# Designing a minibinder for a YgiT-type zinc finger protein

A surface that mixes hydrophobic side chains with polar loops poses a double problem: a binder must cover the oily parts while compensating any polar groups it removes from water. The site considered here, on a YgiT-type zinc finger protein from the Terrabacteria group, was such a surface.

Target sequence: MLLRHICEVCGKEEILTSDQAFNQGWDYPPKMGFQIVSPRTCGSCGISGTLWWAMTMEGKQIADLSQQQRETLHRILNEPDSIAVPN

The starting design was a helical minibinder of 73 residues: NKERMRMILESVADYFKYKAKKYRNNPIARKAFEQGAEDLEYEAENVNDDEEESREFIREKAAEYDEVLKALQ

Predicted starting complex, target first:
């Protein structure tokens, strides 16, 4: 099944199947208690710029998140619809 | 507290294990990620009351992971 993959660190976006994403190095960040349907970091990015890092390692609350991080949170909370591919 | 940090360290270890599986066909990379996971699991078993010490350990492992990613290019 094809899904939108949006890297939360660099913003790279690709339309991939699960096998394609796995083979290209896309990853899930460490668990945050959300139900996650797709990987959120591309093969070139690590965990340091992720929502997980901001909230777990830097102690940020939702009000402290960047616009990109708030968009990431909104997208996660609305999965799978937020990452669905038309047709 | 110790239980919270243990769970965080174990979650990062699981992240490294997933990377090791992805690069199973590159023995050097696979071994590096497996070693990182083992180091994090050992730290989780030996976690103390100093949460910042545990966070610094995670920062160090994240930096090592970034170097492996660069090498994979």
């Amino acid at each position: 099944m094809l899904l939108r993959h949006i890297c939360e660190v660099c913003g790279k976006e690709e339309i991939l199947t699960s096998d394609q994403a796995f083979n290209q190095g896309w990853d899930y960040p460490p668990k945050m208690g959300f139900q996650i349907v797709s990987p959120r970091t591309c093969g070139s990015c690590g965990i340091s710029g992720t929502l997980w890092w901001a909230m777990t390692m830097e102690g940020k609350q939702i009000a402290d998140l960047s616009q990109q991080q708030r968009e990431t949170l909104h997208r996660i909370l609305n999965e799978p619809d937020s990452i669905a591919v038309p047709n | 507290n110790k239980e919270r940090m243990r769970m965080i360290l174990e979650s990062v270890a699981d992240y490294f294990k997933y990377k090791a599986k992805k690069y199973r066909n590159n023995p050097i990379a696979r071994k590096a990620f497996e070693q990182g996971a083992e180091d994090l699991e050992y730290e989780a078993e030996n976690v103390n009351d100093d949460e910042e010490e545990s966070r610094e350990f995670i920062r160090e492992k994240a930096a090592e992971y970034d170097e492996v990613l660069k090498a994979l290019q």

Nothing was measured; every structure was computed, and every judgment of binding was drawn from those predictions. The starting design could not be placed reliably on the target. Each variant made one substitution in the running best binder and was compared with it.

## 1. L69V

Valine replaced L69 in binder helix 3, whose contacts were unknown. The variant was neither a better nor a poorer predicted binder. Its placement remained uncertain, so the fit of the shorter, β-branched side chain could not be judged.

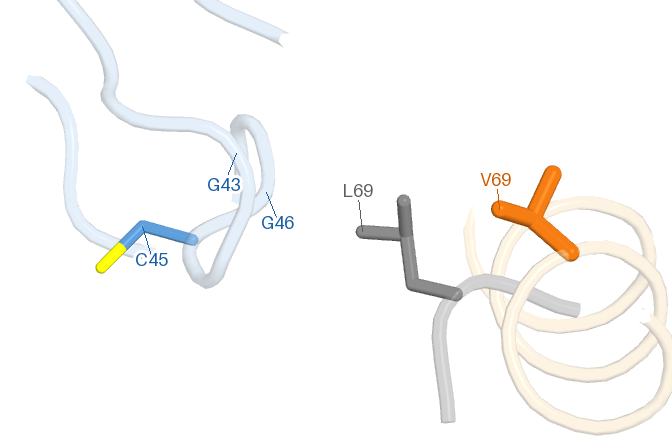
L69V, with the old side chain in gray, the new one in orange and target G43, C45 and G46 in blue. Here and below, any dashes link polar atoms that lie close in one sampled model; some don't hold up in repeat predictions, and the text doesn't count them.

## 2. Y23F

Binder Y23, in helix 1, had no established partner and became phenylalanine. Predicted binding was about the same. Removing the hydroxyl while keeping the ring did not settle the binder on the target.

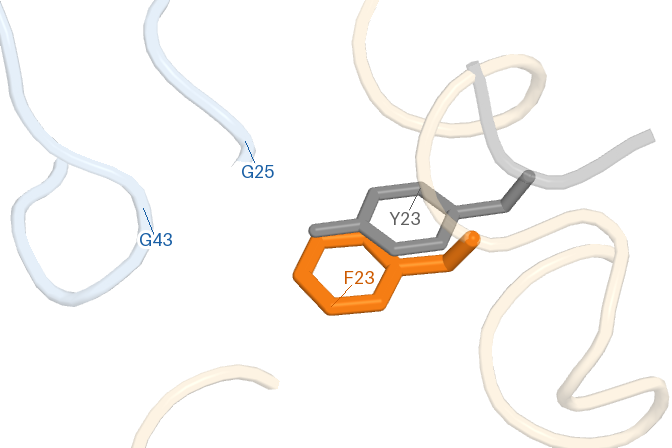
Y23F, shown with target G25 and G43.

## 3. Y15K

Lysine took the place of binder Y15, a helix 1 residue with no assignable contacts. The result was a comparable predicted binder. Exchanging an aromatic ring for a flexible cation was a substantial change, but there was perhaps no settled interface to disrupt.

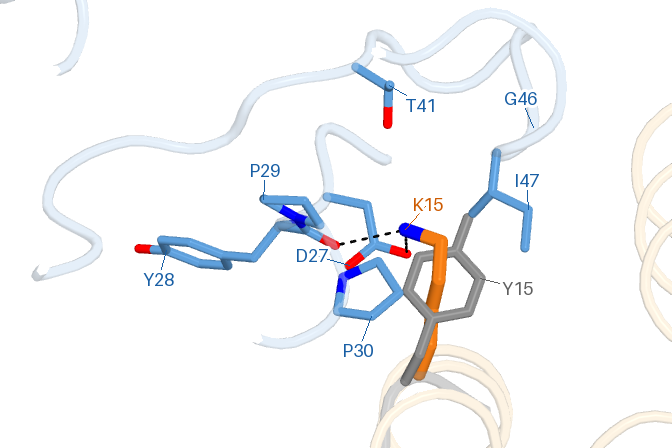
Y15K, with target residues including D27, Y28, P29, P30 and I47.

## 4. Y65F

In binder helix 3, Y65, whose partners were undefined, became phenylalanine. This made no appreciable difference to predicted binding. The side chain remained bulky and aromatic, and the binding geometry remained unresolved.

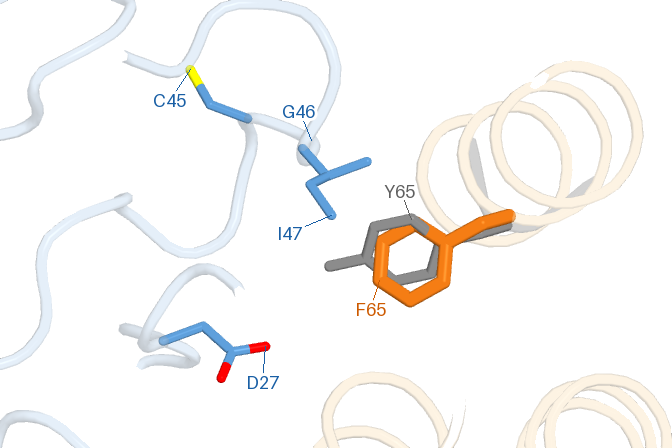
Y65F, shown with target D27, C45, G46 and I47.

## 5. D66A

The neighboring binder residue D66, also without known contacts, was trimmed to alanine. As a predicted binder, the variant matched the running best. Alanine removed a negative charge and generally suits helices, yet no dependable complex emerged.

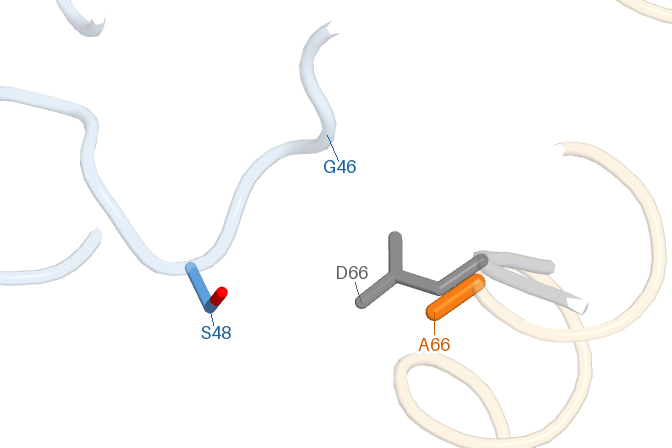
D66A, shown with target G46 and S48.

## 6. D66E

The same aspartate was next changed to glutamate, keeping the charge and adding a methylene group. Predicted binding stayed level. With placement still doubtful, neither the charge nor its reach appeared to be limiting at this position.

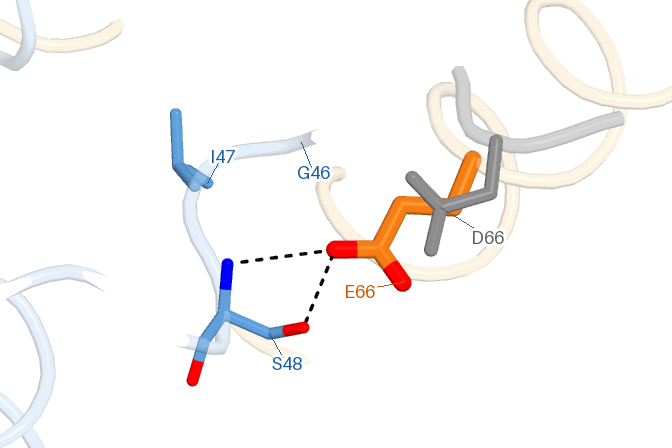
D66E, shown with target G46, I47 and S48.

## 7. R24M

Methionine replaced R24, a binder loop residue with no identifiable partner. The variant was a similar predicted binder. Trading a charged guanidinium group for a nonpolar thioether left the interface undefined.

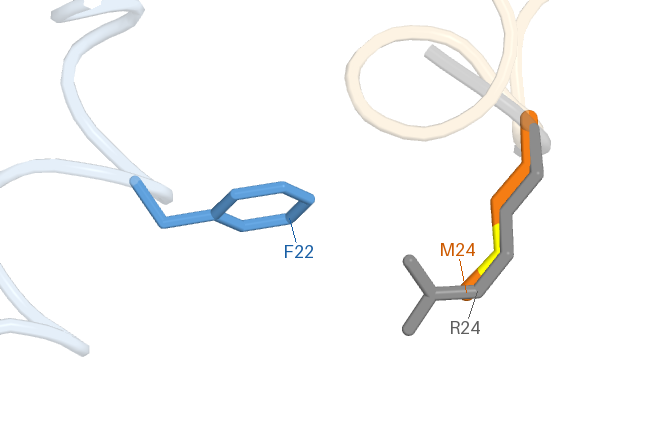
R24M, shown with target F22.

## 8. K21R

Binder K21, in helix 1, had undetermined contacts and became arginine. Predicted binding was essentially unchanged. Arginine kept the positive charge and offered more hydrogen bond donors, but no partner could be assigned to them.

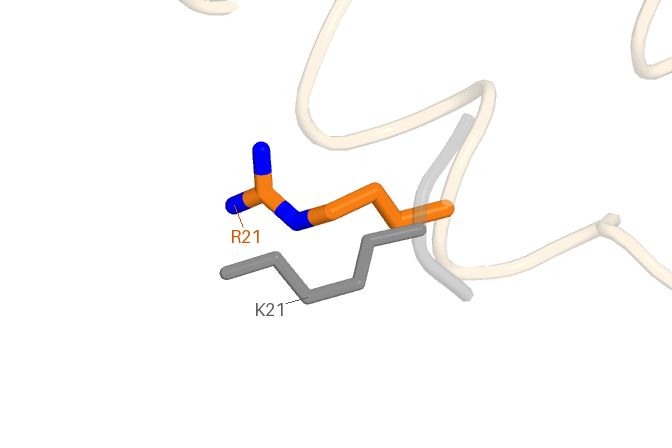
K21R, with no target residue near enough to be drawn.

## 9. Y18M

Methionine was substituted for Y18 of binder helix 1, whose contacts were likewise unresolved. This gave an equivalent predicted binder. A flexible nonpolar chain did no more than the rigid ring to fix the binder's orientation.

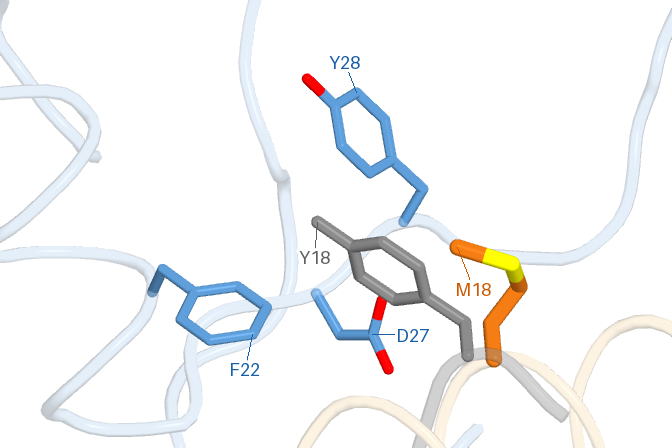
Y18M, shown with target F22, D27 and Y28.

## 10. V12K

Binder V12, a small hydrophobic residue in helix 1 with no established contacts, became lysine. The variant was a poorer predicted binder. Neither design had a trustworthy placement, so contacts could not explain the loss. One possibility was that the charge fell on a face that would otherwise be buried, where shedding its water would be costly.

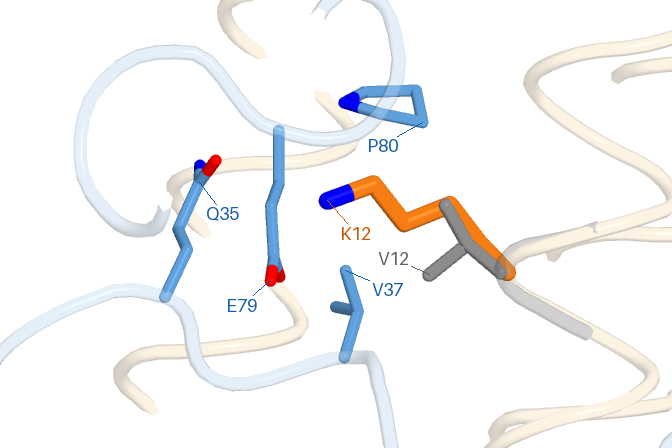
V12K, with the old binder laid onto the new pose and target Q35, V37, E79 and P80 drawn.

## 11. I8N

One helical turn away, binder I8, its partners also unknown, was changed to asparagine. Predicted binding held about steady. The polar amide acquired no reliable contacts, leaving the value of a hydrophobic group here an open question.

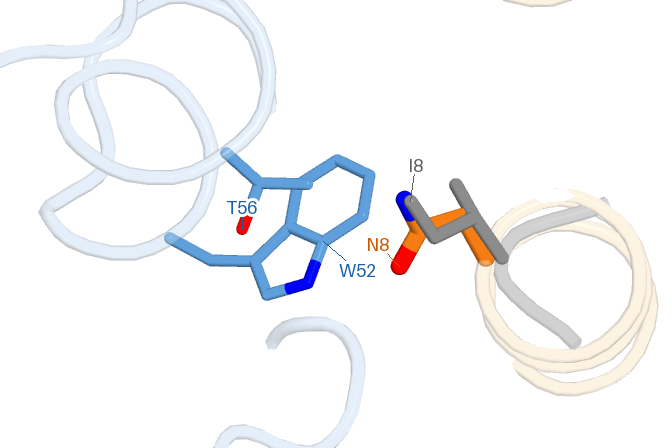
I8N, shown with target W52 and T56.

## 12. L69A

Binder L69, still without a defined partner, was shortened to alanine. The variant was no better or poorer as a predicted binder. Like valine before it, alanine reduced the bulk on helix 3 without resolving the complex.

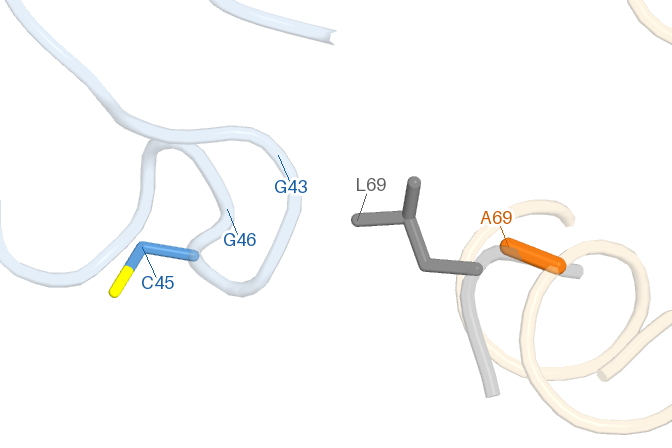
L69A, shown with target G43, C45 and G46.

## 13. G36M

Methionine replaced G36 in binder helix 2, where no contacts had been established. Predicted binding was much the same, and the starting design remained the running best. M36 made no persistent contact with the target, probably because it lay away from the binding face.

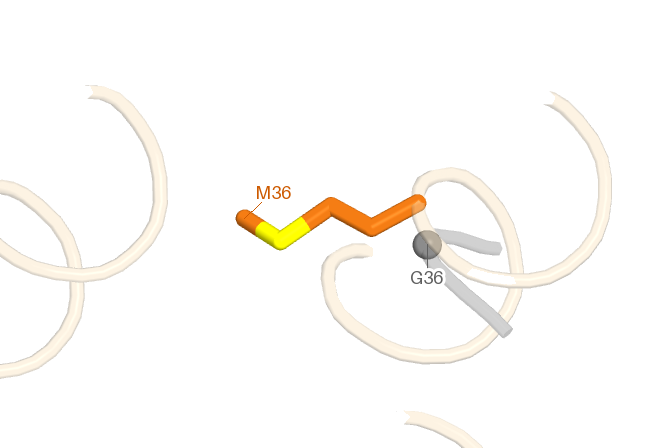
G36M, with no target residue close enough to appear.

## 14. Y65Q

Binder Y65 in helix 3, its contacts still undefined, was changed to glutamine. This variant was a better predicted binder and became the running best. The binder now had a credible placement, in which Q65 grazed target G46 and I47, where a loop led into a helix. Since phenylalanine had made no difference, a slimmer polar side chain probably suited this spot better than either aromatic ring.

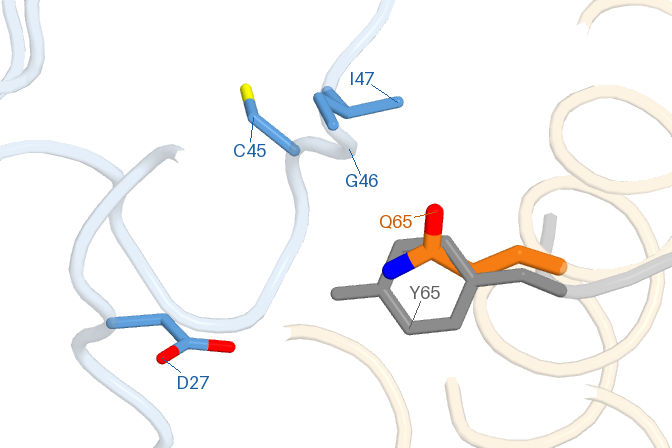
Y65Q, shown with target D27, C45, G46 and I47.

## 15. R24K

In the design carrying Q65, binder loop residue R24 brushed target F22 and was replaced by lysine. The two designs were comparable predicted binders, so arginine stayed. K24 had no lasting target contact, and binder K19 stopped packing against target D27. Those contacts apparently contributed little.

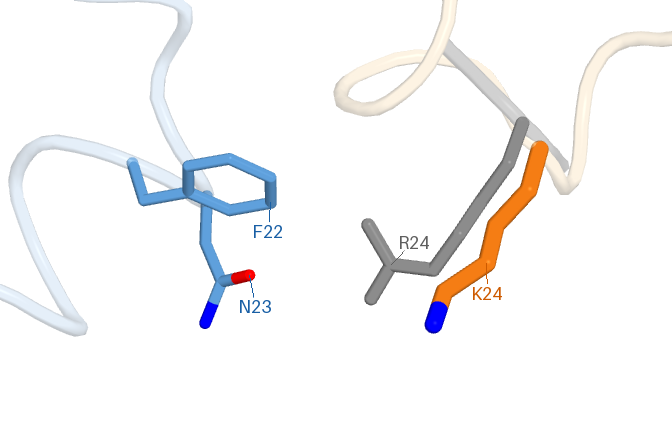
R24K, shown with target F22 and N23.

## 16. A62M

Binder A62, in helix 3, rested against target W53 and was enlarged to methionine. Predicted binding showed no clear change, and alanine was retained.

M62 lay against target I47 instead. Hydrogen bonds appeared from binder Y18 to target D27 and from binder R55 to the backbone of target T56. Meanwhile, binder I8, Y18 and K22 lost their packing against target W52, F22 and G25, respectively. The longer side chain seemed to rearrange the interface, with gains and losses roughly cancelling.

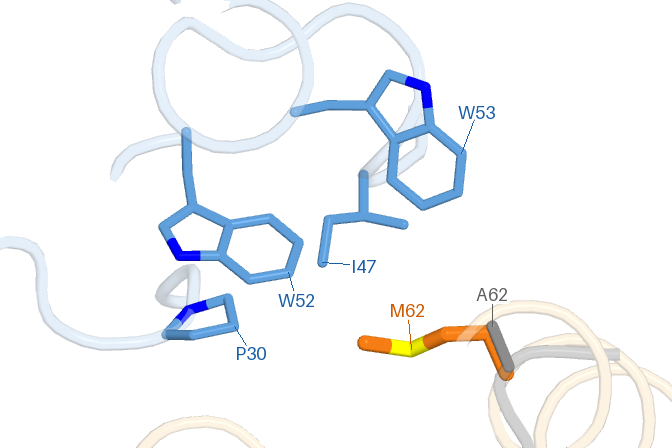
A62M, with the old binder laid onto the new pose and target P30, I47, W52 and W53 drawn.

## 17. Q65E

Binder Q65, in light contact with target G46 and I47, became glutamate, exchanging an amide for a carboxylate of similar size. The variant was a far better predicted binder and took over as the running best.

E65 packed against target G46 and formed a hydrogen bond to the backbone of target I47. Elsewhere, binder L69 gained packing against target C45, while binder K19 lost its packing against target D27, although the pair formed a salt bridge in this design.

Target I47 lay at the start of a helix, where backbone NH groups often lack partners and a negative charge is generally favorable. A carboxylate probably satisfied that backbone better than a neutral amide could. This interpretation fitted the whole series: tyrosine and phenylalanine were bulky, glutamine offered a suitable shape, and glutamate added the charge.

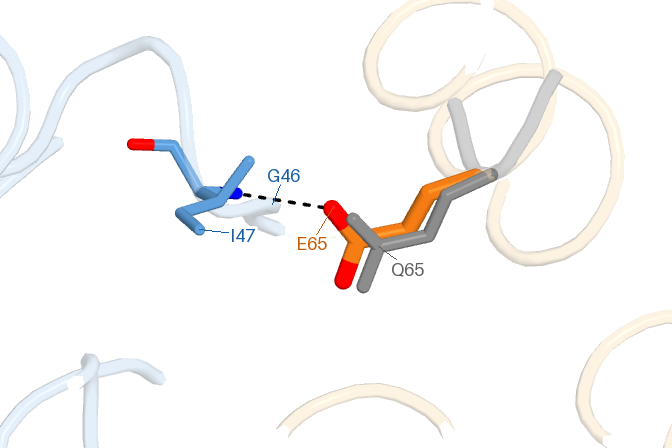
Q65E, shown with target G46 and I47.

## What the target wanted from a binder

The best design overall differed from the start only by Y65E, reached through glutamine. It was a far better predicted binder than the starting design and had a confidently modelled interface.

Final sequence: NKERMRMILESVADYFKYKAKKYRNNPIARKAFEQGAEDLEYEAENVNDDEEESREFIREKAAEEDEVLKALQ

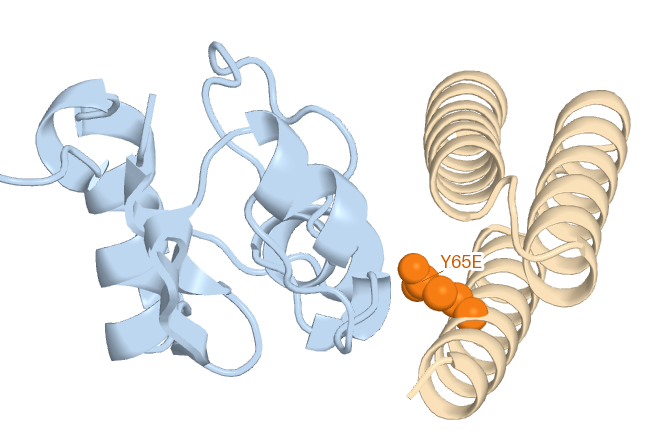
The final complex, with the target in pale blue, the binder in pale orange and the Y65E side chain as orange spheres.

In the model, binder helices 1 and 3 carried the interface. On helix 1, I8 covered target W52 and T56, and V12 met target I47 and W52. Binder Y15 lay against target Y28, P29, P30 and I47, and also hydrogen bonded to the I47 backbone. Binder Y18, K19 and K22 gathered around target D27, with Y18 and K22 also reaching target F22, and K22 bonding to the backbone of target W26.

On helix 3, binder R55, I58, R59 and A62 covered the patch formed by target W53 and M57. Binder E65 and L69, followed by Q73 beyond the helix, engaged the target stretch from S44 to I47.

Above all, the predictions favored glutamate at binder position 65, within reach of the target I47 backbone. The favored design also had aliphatic side chains at 8, 12, 58 and 69, tyrosines at 15 and 18, and lysines at 19 and 22. Those preferences were less certain, because these positions were either never varied or varied only before the binder had a settled placement. The predictions gave no reason to enlarge A62, and they argued against lysine at position 12 or an aromatic ring at position 65.